Tuning a minibinder against a bacterial sensory transduction regulator

The starting design was a 69-residue minibinder that set one strand and a helix against a bacterial sensory transduction regulator from the Bacteroidota/Chlorobiota group.

Target sequence, possibly one domain of the protein: MSHLDYIRTVEDAFKKLGINPNDAKAPIQGAWIFKRGSATIRVMLNSTPTSEGEQKTLAMMAHISEMPRRKQRQFFRRLLEMNSSFITERFEIFDNEIYLTASRYLEGLDSDEVVDMMKEISETADFVDDRIKKEFADAFGPPQPKSKK

Starting binder: MSDKNKRILEVEVKMKDPDGNPLTAKGRVEIREDEGILTVEIEGKPSNPESAQRIVNALTLTALDRLAQ

Co-folded model of the target and the binder:
């Protein structure tokens, strides 16, 4: 499959999600940026030369939140429990912040697989914004004065 | 299109290796308008090529964010 075929595969996936691919194109070729709910998701086609040949991948990354200042053990446990139910994505720490990341070799990639990746990452990001950040609202931001119980 | 078919960004990202030690990942991200794929060349030998994907993602994200300015 040529590099142009991979671009078409990603664009077909956008169309299947009801997104015009031209609206999602990033300022550089081989990348797209789209918003779904509150999440901004970057989609990138990469080639990396290695000693054993070219490594070609599709990557998707979405920033989720800053690092929580409190309740980190509880928060990380919650995210790790969610990771076990994912097929293509995982939470990870990058640049000391929380990201969702999905990566996959380009070989054999079809548009339905890209759709599945896009849906999973966008739905998880929305779930975190709508539920998890509310559950852990007091884990972020500056310390609040405590009142004695 | 004012570009040409090729742009190269030299990118550096501070991150941590799997053991939690500081690592400065360096590389070149080559953007080719006629290819539609980003070529990422990692400088040095941070680990074997099969385990380098985390560095590729970091370098590519940084390059994209810089150009989206």
């Amino acid at each position: 499959m040529s590099h142009l075929d991979y671009i078409r595969t990603v664009e077909d996936a956008f169309k299947k999600l009801g997104i015009n691919p031209n609206d999602a194109k990033a300022p550089i070729q081989g990348a797209w940026i789209f918003k779904r709910g509150s999440a901004t998701i970057r989609v990138m086609l990469n080639s990396t030369p290695t000693s054993e040949g070219e490594q070609k991948t599709l990557a998707m990354m979405a920033h989720i939140s800053e690092m929580p200042r409190r309740k980190q053990r509880q928060f990380f446990r919650r995210l790790l429990e969610m990771n076990s139910s994912f097929i293509t994505e995982r939470f990870e720490i990058f640049d000391n912040e929380i990201y969702l990341t999905a990566s996959r070799y380009l070989e054999g990639l079809d548009s339905d697989e890209v759709v599945d990746m896009m849906k999973e990452i966008s739905e998880t990001a929305d779930f975190v914004d709508d539920r998890i950040k509310k559950e852990f609202a007091d884990a972020f931001g500056p310390p609040q004065p405590k009142s004695k119980k | 299109m004012s570009d040409k078919n090729k742009r190269i960004l030299e990118v550096e990202v501070k991150m941590k290796d799997p053991d939690g030690n500081p690592l400065t990942a360096k590389g070149r991200v080559e953007i080719r308008e006629d290819e539609g794929i980003l070529t990422v060349e990692i400088e040095g030998k941070p680990s074997n090529p099969e385990s380098a994907q985390r560095i590729v993602n970091a370098l590519t994200l940084t390059a994209l964010d810089r150009l989206a300015q």

The binder's third strand paired with the target's backbone, L38 and V40 hydrogen-bonding to target L45 and S47. Its helix, from around Q53 to L67, lay across the target's sheet and reached the loop bearing target I28. All structures and binding outcomes here were computed, and none was measured in a lab. Each candidate was made from the best design so far, the incumbent, and compared with it.

The first candidate was D65N, at a helix aspartate that formed a salt bridge with target R42. It appeared to have no effect on predicted binding, and the start stayed the incumbent. Asparagine has a similar shape without the charge, so that charge may not have been essential here, but the complex was too uncertain to show what N65 did.

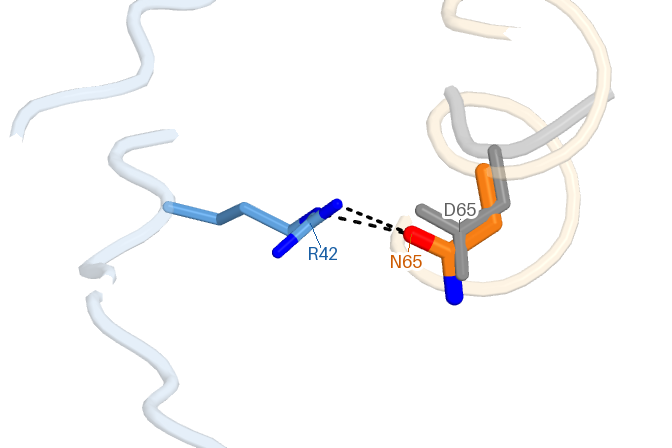
D65N beside target R42, with the old side chain gray, the new one orange and target residues blue. Here and below, any dashes link polar atoms that lie close in one sampled model; some don't hold up in repeat predictions, and the text doesn't count them.

Next came E33R, reversing the charge of a loop residue that grazed target Q29. This left predicted binding about where it was and was not kept. The arginine also just brushed Q29, suggesting a position too peripheral for charge to count.

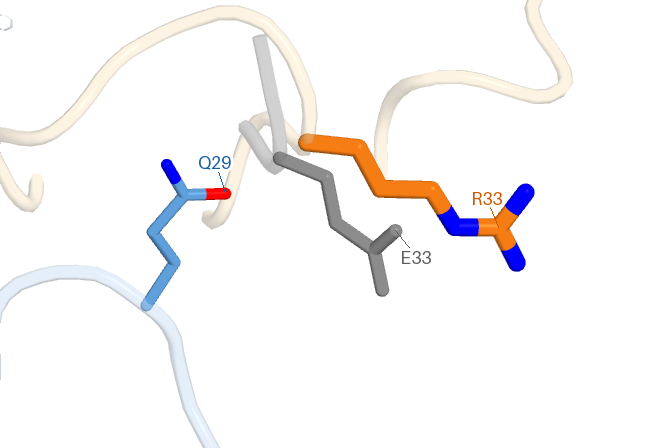
E33R with target Q29.

E35N and A68W were tried together. Loop residue E35 had hydrogen-bonded to target H3, and A68, near the helix end, had faint contact with target P27. Put simply, the binder was predicted to stick about as before, so the incumbent stayed. No reliable placement emerged, leaving the role of either new side chain unknown.

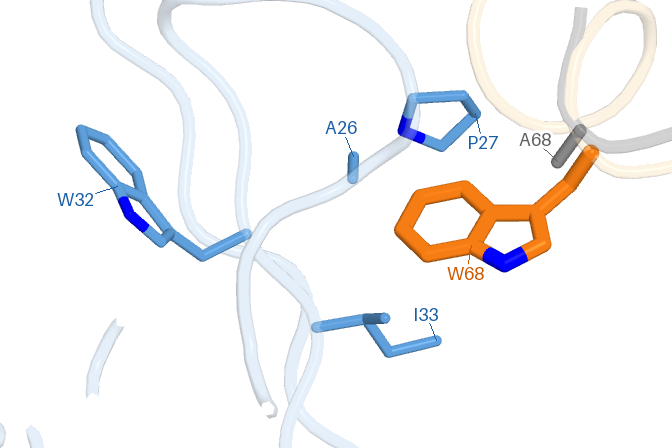
A68W near target A26, P27, W32 and I33.

E33K returned to the glutamate at the fringe of target Q29. In the predictions it matched the incumbent and did not replace it. Lysine skimmed Q29 just as arginine had, and although binder N57 picked up contact with target M61, position 33 again looked indifferent to charge.

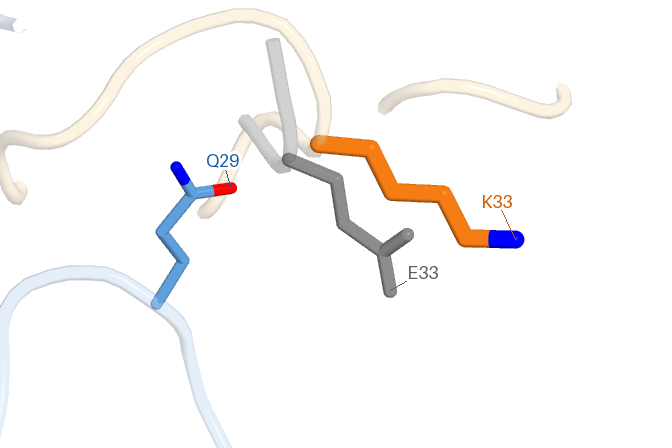
E33K with target Q29.

The next candidate combined two helix changes, P49K and T60A. P49 had only brushed target Q55, while T60 lay against target M44 and N46 and hydrogen-bonded to the latter. Following these changes, the complex showed improved predicted binding, and this became the incumbent. K49 reached lightly toward target E52, Q55 and Y105, and A60 kept only the M44 contact. Elsewhere, binder K14 gained a backbone hydrogen bond with target D95, and N57 met target M61 while losing its bond to target S103. A smaller residue at 60 may have let the helix settle, or lysine may have suited the acidic E52 nearby. Neither change was tested alone.

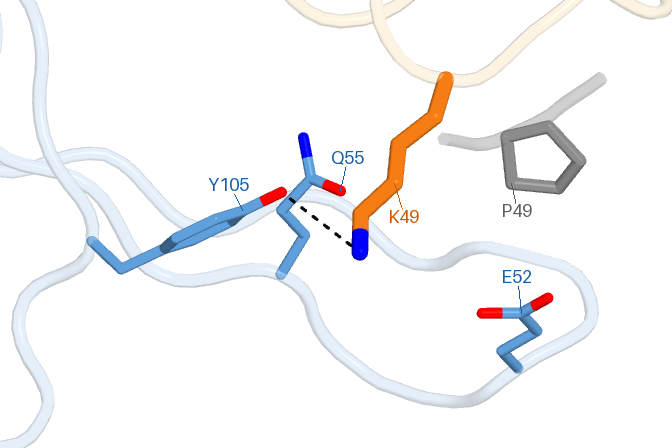
P49K near target E52, Q55 and Y105, with the old binder laid onto the new pose.

E41I and A60R followed, replacing a strand glutamate that rested on target P49 and the new alanine against target M44. The pair appeared to impair predicted binding severely and was dropped. There was no trustworthy structure to inspect. Burying a long, charged arginine under the helix could be costly, but the strand change might also have contributed.

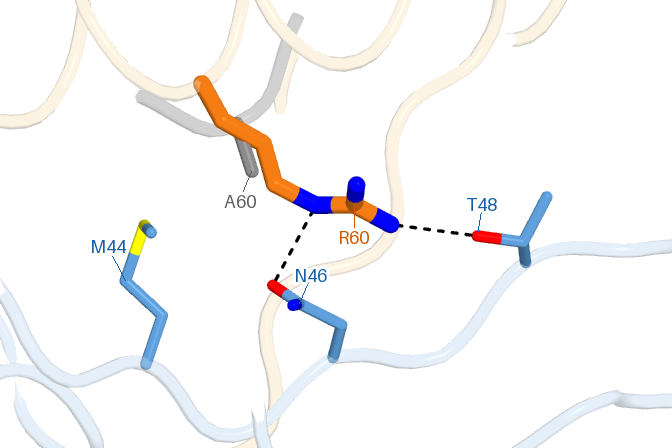
A60R among target M44, N46 and T48.

R7Y was then paired with A60I. R7, on the first strand, had glancing contact with target P27 and I28, and A60 still sat on target M44. This weakened predicted binding and was not kept. The docking was again uncertain. Both larger replacements for A60 had now fared worse, which fits a shortage of room there, although each had come with another change.

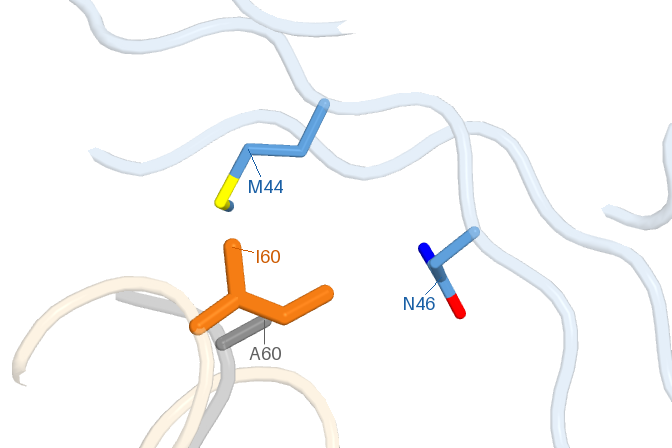
A60I beside target M44 and N46.

Another pair, E41T and L64K, altered the glutamate against target P49 and a helix leucine nestled among target I28, A31, R42 and M44. Put simply, the binder was predicted to stick much less tightly, and both changes were discarded. No dependable pose was found. Lysine would bring a positive charge into a largely greasy patch beside an arginine, a plausible penalty. However, both candidates that removed E41 had done badly, so its loss could not be cleared.

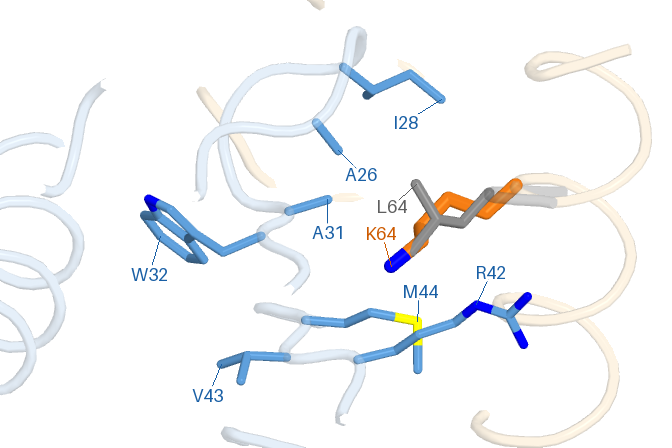
L64K amid target A26, I28, A31, W32, R42, V43 and M44.

V56A, on its own, trimmed a helix valine that touched target N46 and T48. It outperformed the incumbent in predicted binding and took its place. The alanine kept T48 and gave up N46. Binder I42 came against T48, while binder V40 lost its backbone hydrogen bond to that residue. The contacts alone did not explain the gain, but alanine favors helices more than valine does, and less bulk may have eased the fit against the target's strand.

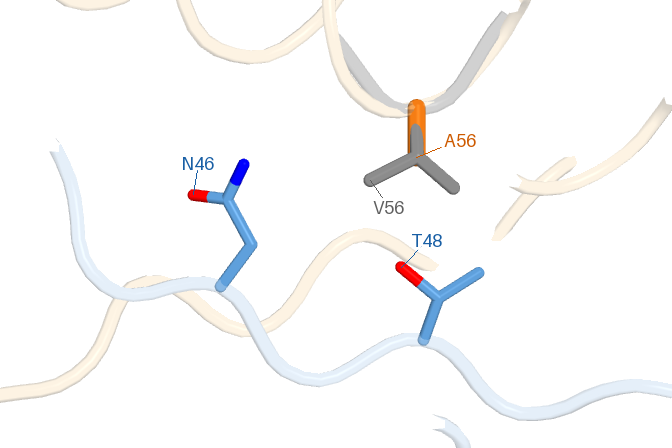
V56A with target N46 and T48.

Q53V replaced a helix glutamine that hydrogen-bonded to target Q55 and T57 and leaned on the latter. With this change the complex showed better predicted binding, making it the new incumbent. Valine lay against target T57 and Y105, binder K49 settled onto target E52 and Q55, and the V40 bond to target T48 returned as I42 lost that contact. A compact nonpolar group probably suited the threonine methyl and tyrosine ring better than a flexible amide, whose hydrogen bonds compete with water.

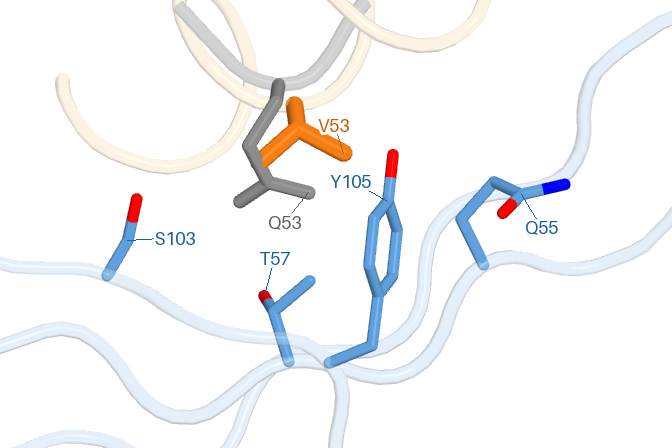
Q53V among target Q55, T57, S103 and Y105.

A63V enlarged a helix alanine that had no consistent contact with the target. It appeared to impair predicted binding greatly and was rejected. The valine only grazed target I28, yet the binder shifted. Binder G36 made new backbone bonds to target P27 and Q29, while V13 lost target F94 and D95, and K14 lost its backbone pairing with D95. The branched side chain may have disturbed how the helix fitted against the rest of the binder, moving the whole binding face.

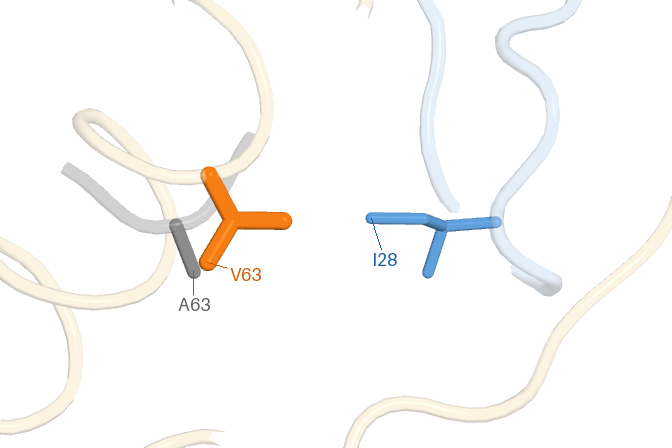
A63V with target I28.

A52Y and N57F put two aromatics on the helix. A52 had been in slight contact with target T48 and T50, whereas N57 hydrogen-bonded to target N46 and lay against target A59 and M61. The pair weakened predicted binding sharply, so the incumbent stood. With no credible pose, the cause stayed open. Either ring might have crowded the interface, and phenylalanine could not supply the hydrogen bond.

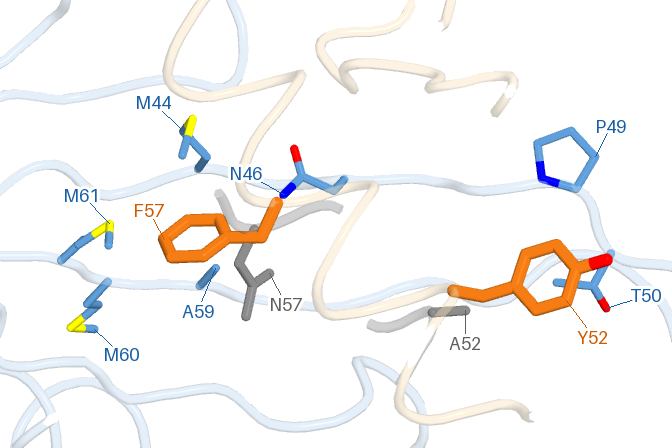
N57F and A52Y with target M44, N46, P49, T50, A59, M60 and M61.

K45R and S47D changed the loop before the helix, where K45 skirted target S51 and S47 skirted target S51 and E52. Put simply, the binder was expected to hold on about as before, and neither change was carried forward. R45 lay against target P49 and T50, and D47 remained marginally in touch with S51. Added contact at this rim evidently brought no net benefit.

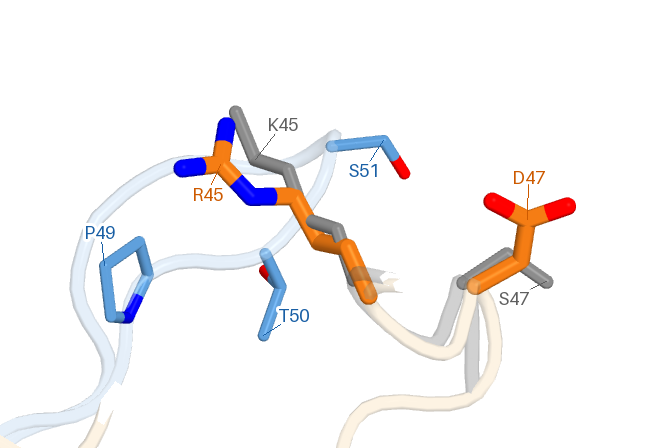
K45R and S47D near target P49, T50 and S51.

N57K came with a second use of D65N, replacing the asparagine bonded to target N46 and the aspartate paired with target R42. This candidate fell far below the incumbent in predicted binding and was set aside. K57 kept target A59 and M61 and formed a salt bridge with target E92, but it lost the N46 bond and sat close to the like-charged target R90. N65 still touched and hydrogen-bonded to R42. Several other contacts slipped, including binder V53 with target Y105. Since D65N had been neutral in the starting design, suspicion fell more on lysine, and both replacements of N57 would fit a need for its bond to N46. The background had changed, though, so this was only an inference.

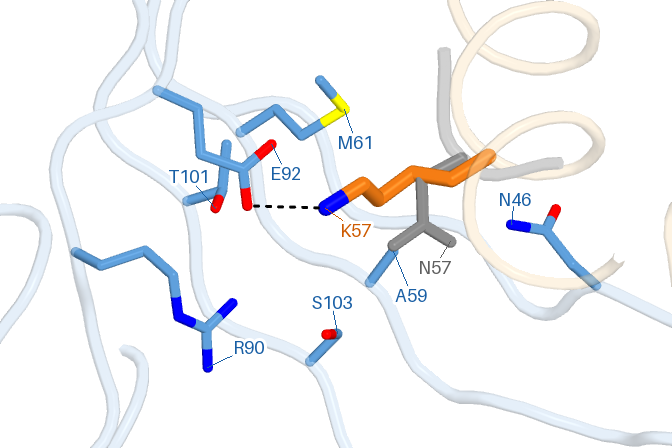
N57K among target N46, A59, M61, R90, E92, T101 and S103.

K49L and L61I were next. K49 rested on target E52 and Q55, and L61 sat in the middle of target R42, M44, M61, F94 and Y99. Following these changes, the modelled complex showed badly impaired binding, and the incumbent remained. L49 touched target T50 and Q55 but no longer E52, while I61 lost Y99 and kept the rest. Isoleucine branches nearer the backbone and may have filled the pocket less well, though losing the positive charge near E52 could also have mattered.

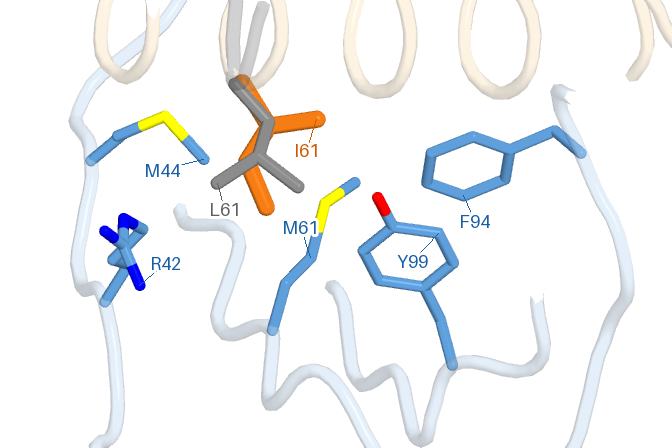
L61I among target R42, M44, M61, F94 and Y99.

L64Y alone revisited the leucine among target I28, A31, R42 and M44. It appeared to reduce predicted binding and was not adopted. Tyrosine reached target A26 but left M44. Binder L38 lost target I28, although N57 gained a hydrogen bond to target T57. Taken with the earlier lysine candidate, this suggested a pocket suited to a medium-sized aliphatic side chain.

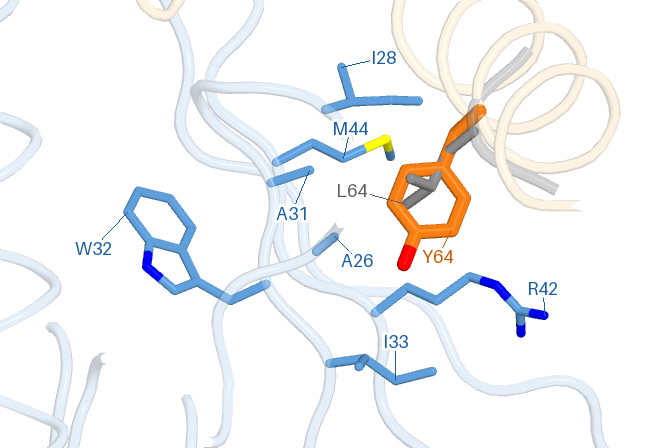
L64Y amid target A26, I28, A31, W32, I33, R42 and M44.

K16F and K45E replaced two lysines, one on the first strand with no lasting target contact and one in the loop that brushed target S51. Together they improved predicted binding and became the incumbent. F16 lay against target I93, while E45 made no persistent contact. Binder N57 bonded to target T57 and D65 drew against target R42, but V13 lost target D95, N57 lost target M61 and L61 lost target F94. The new hydrophobic contact is an appealing explanation, although the charge reversal could have helped and the two were never separated.

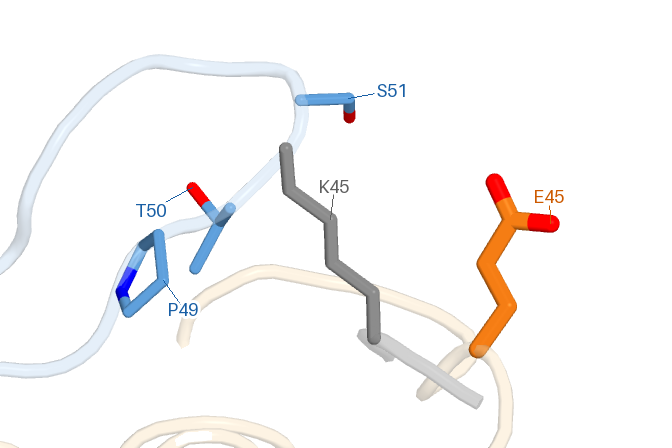
K45E near target P49, T50 and S51.

That candidate was the best overall, carrying K16F, K45E, P49K, Q53V, V56A and T60A. Its predicted binding was far better than the start's, and its interface was modelled with confidence.

Final binder: MSDKNKRILEVEVKMFDPDGNPLTAKGRVEIREDEGILTVEIEGEPSNKESAVRIANALALTALDRLAQ

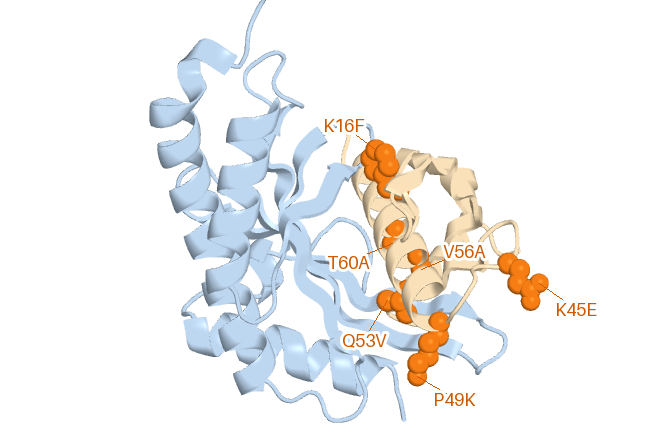
The final complex, with the target pale blue, the binder pale orange and side chains that differ from the start as orange spheres.

For this target, the predictions favor a binder anchored by backbone hydrogen bonds, from L38 and V40 to target L45 and S47, and from K14 to target D95. Hydrophobic side chains accompany both anchors: binder I31, L38 and L67 cover target I28, and V13, M15 and F16 cover target I93 and F94. On the helix, the favored pattern is valine at 53 against target T57 and Y105, alanine at 56 and 63, and leucine at 64 by target I28 and M44. With less certainty, because their changes came in pairs, it includes lysine at 49 near target E52, asparagine at 57 bonding to target N46, alanine at 60 and leucine at 61 by target M61 and Y99.

Binder R54 and D65 form modelled salt bridges with target E92 and R42, though the charge at 65 seemed dispensable early on, and charge at 33 made little difference. The predictions argue against adding bulk where the helix fits closely, placing positive charges at 57, 60 or 64, and giving up a well-fitted side chain just to reach more target residues.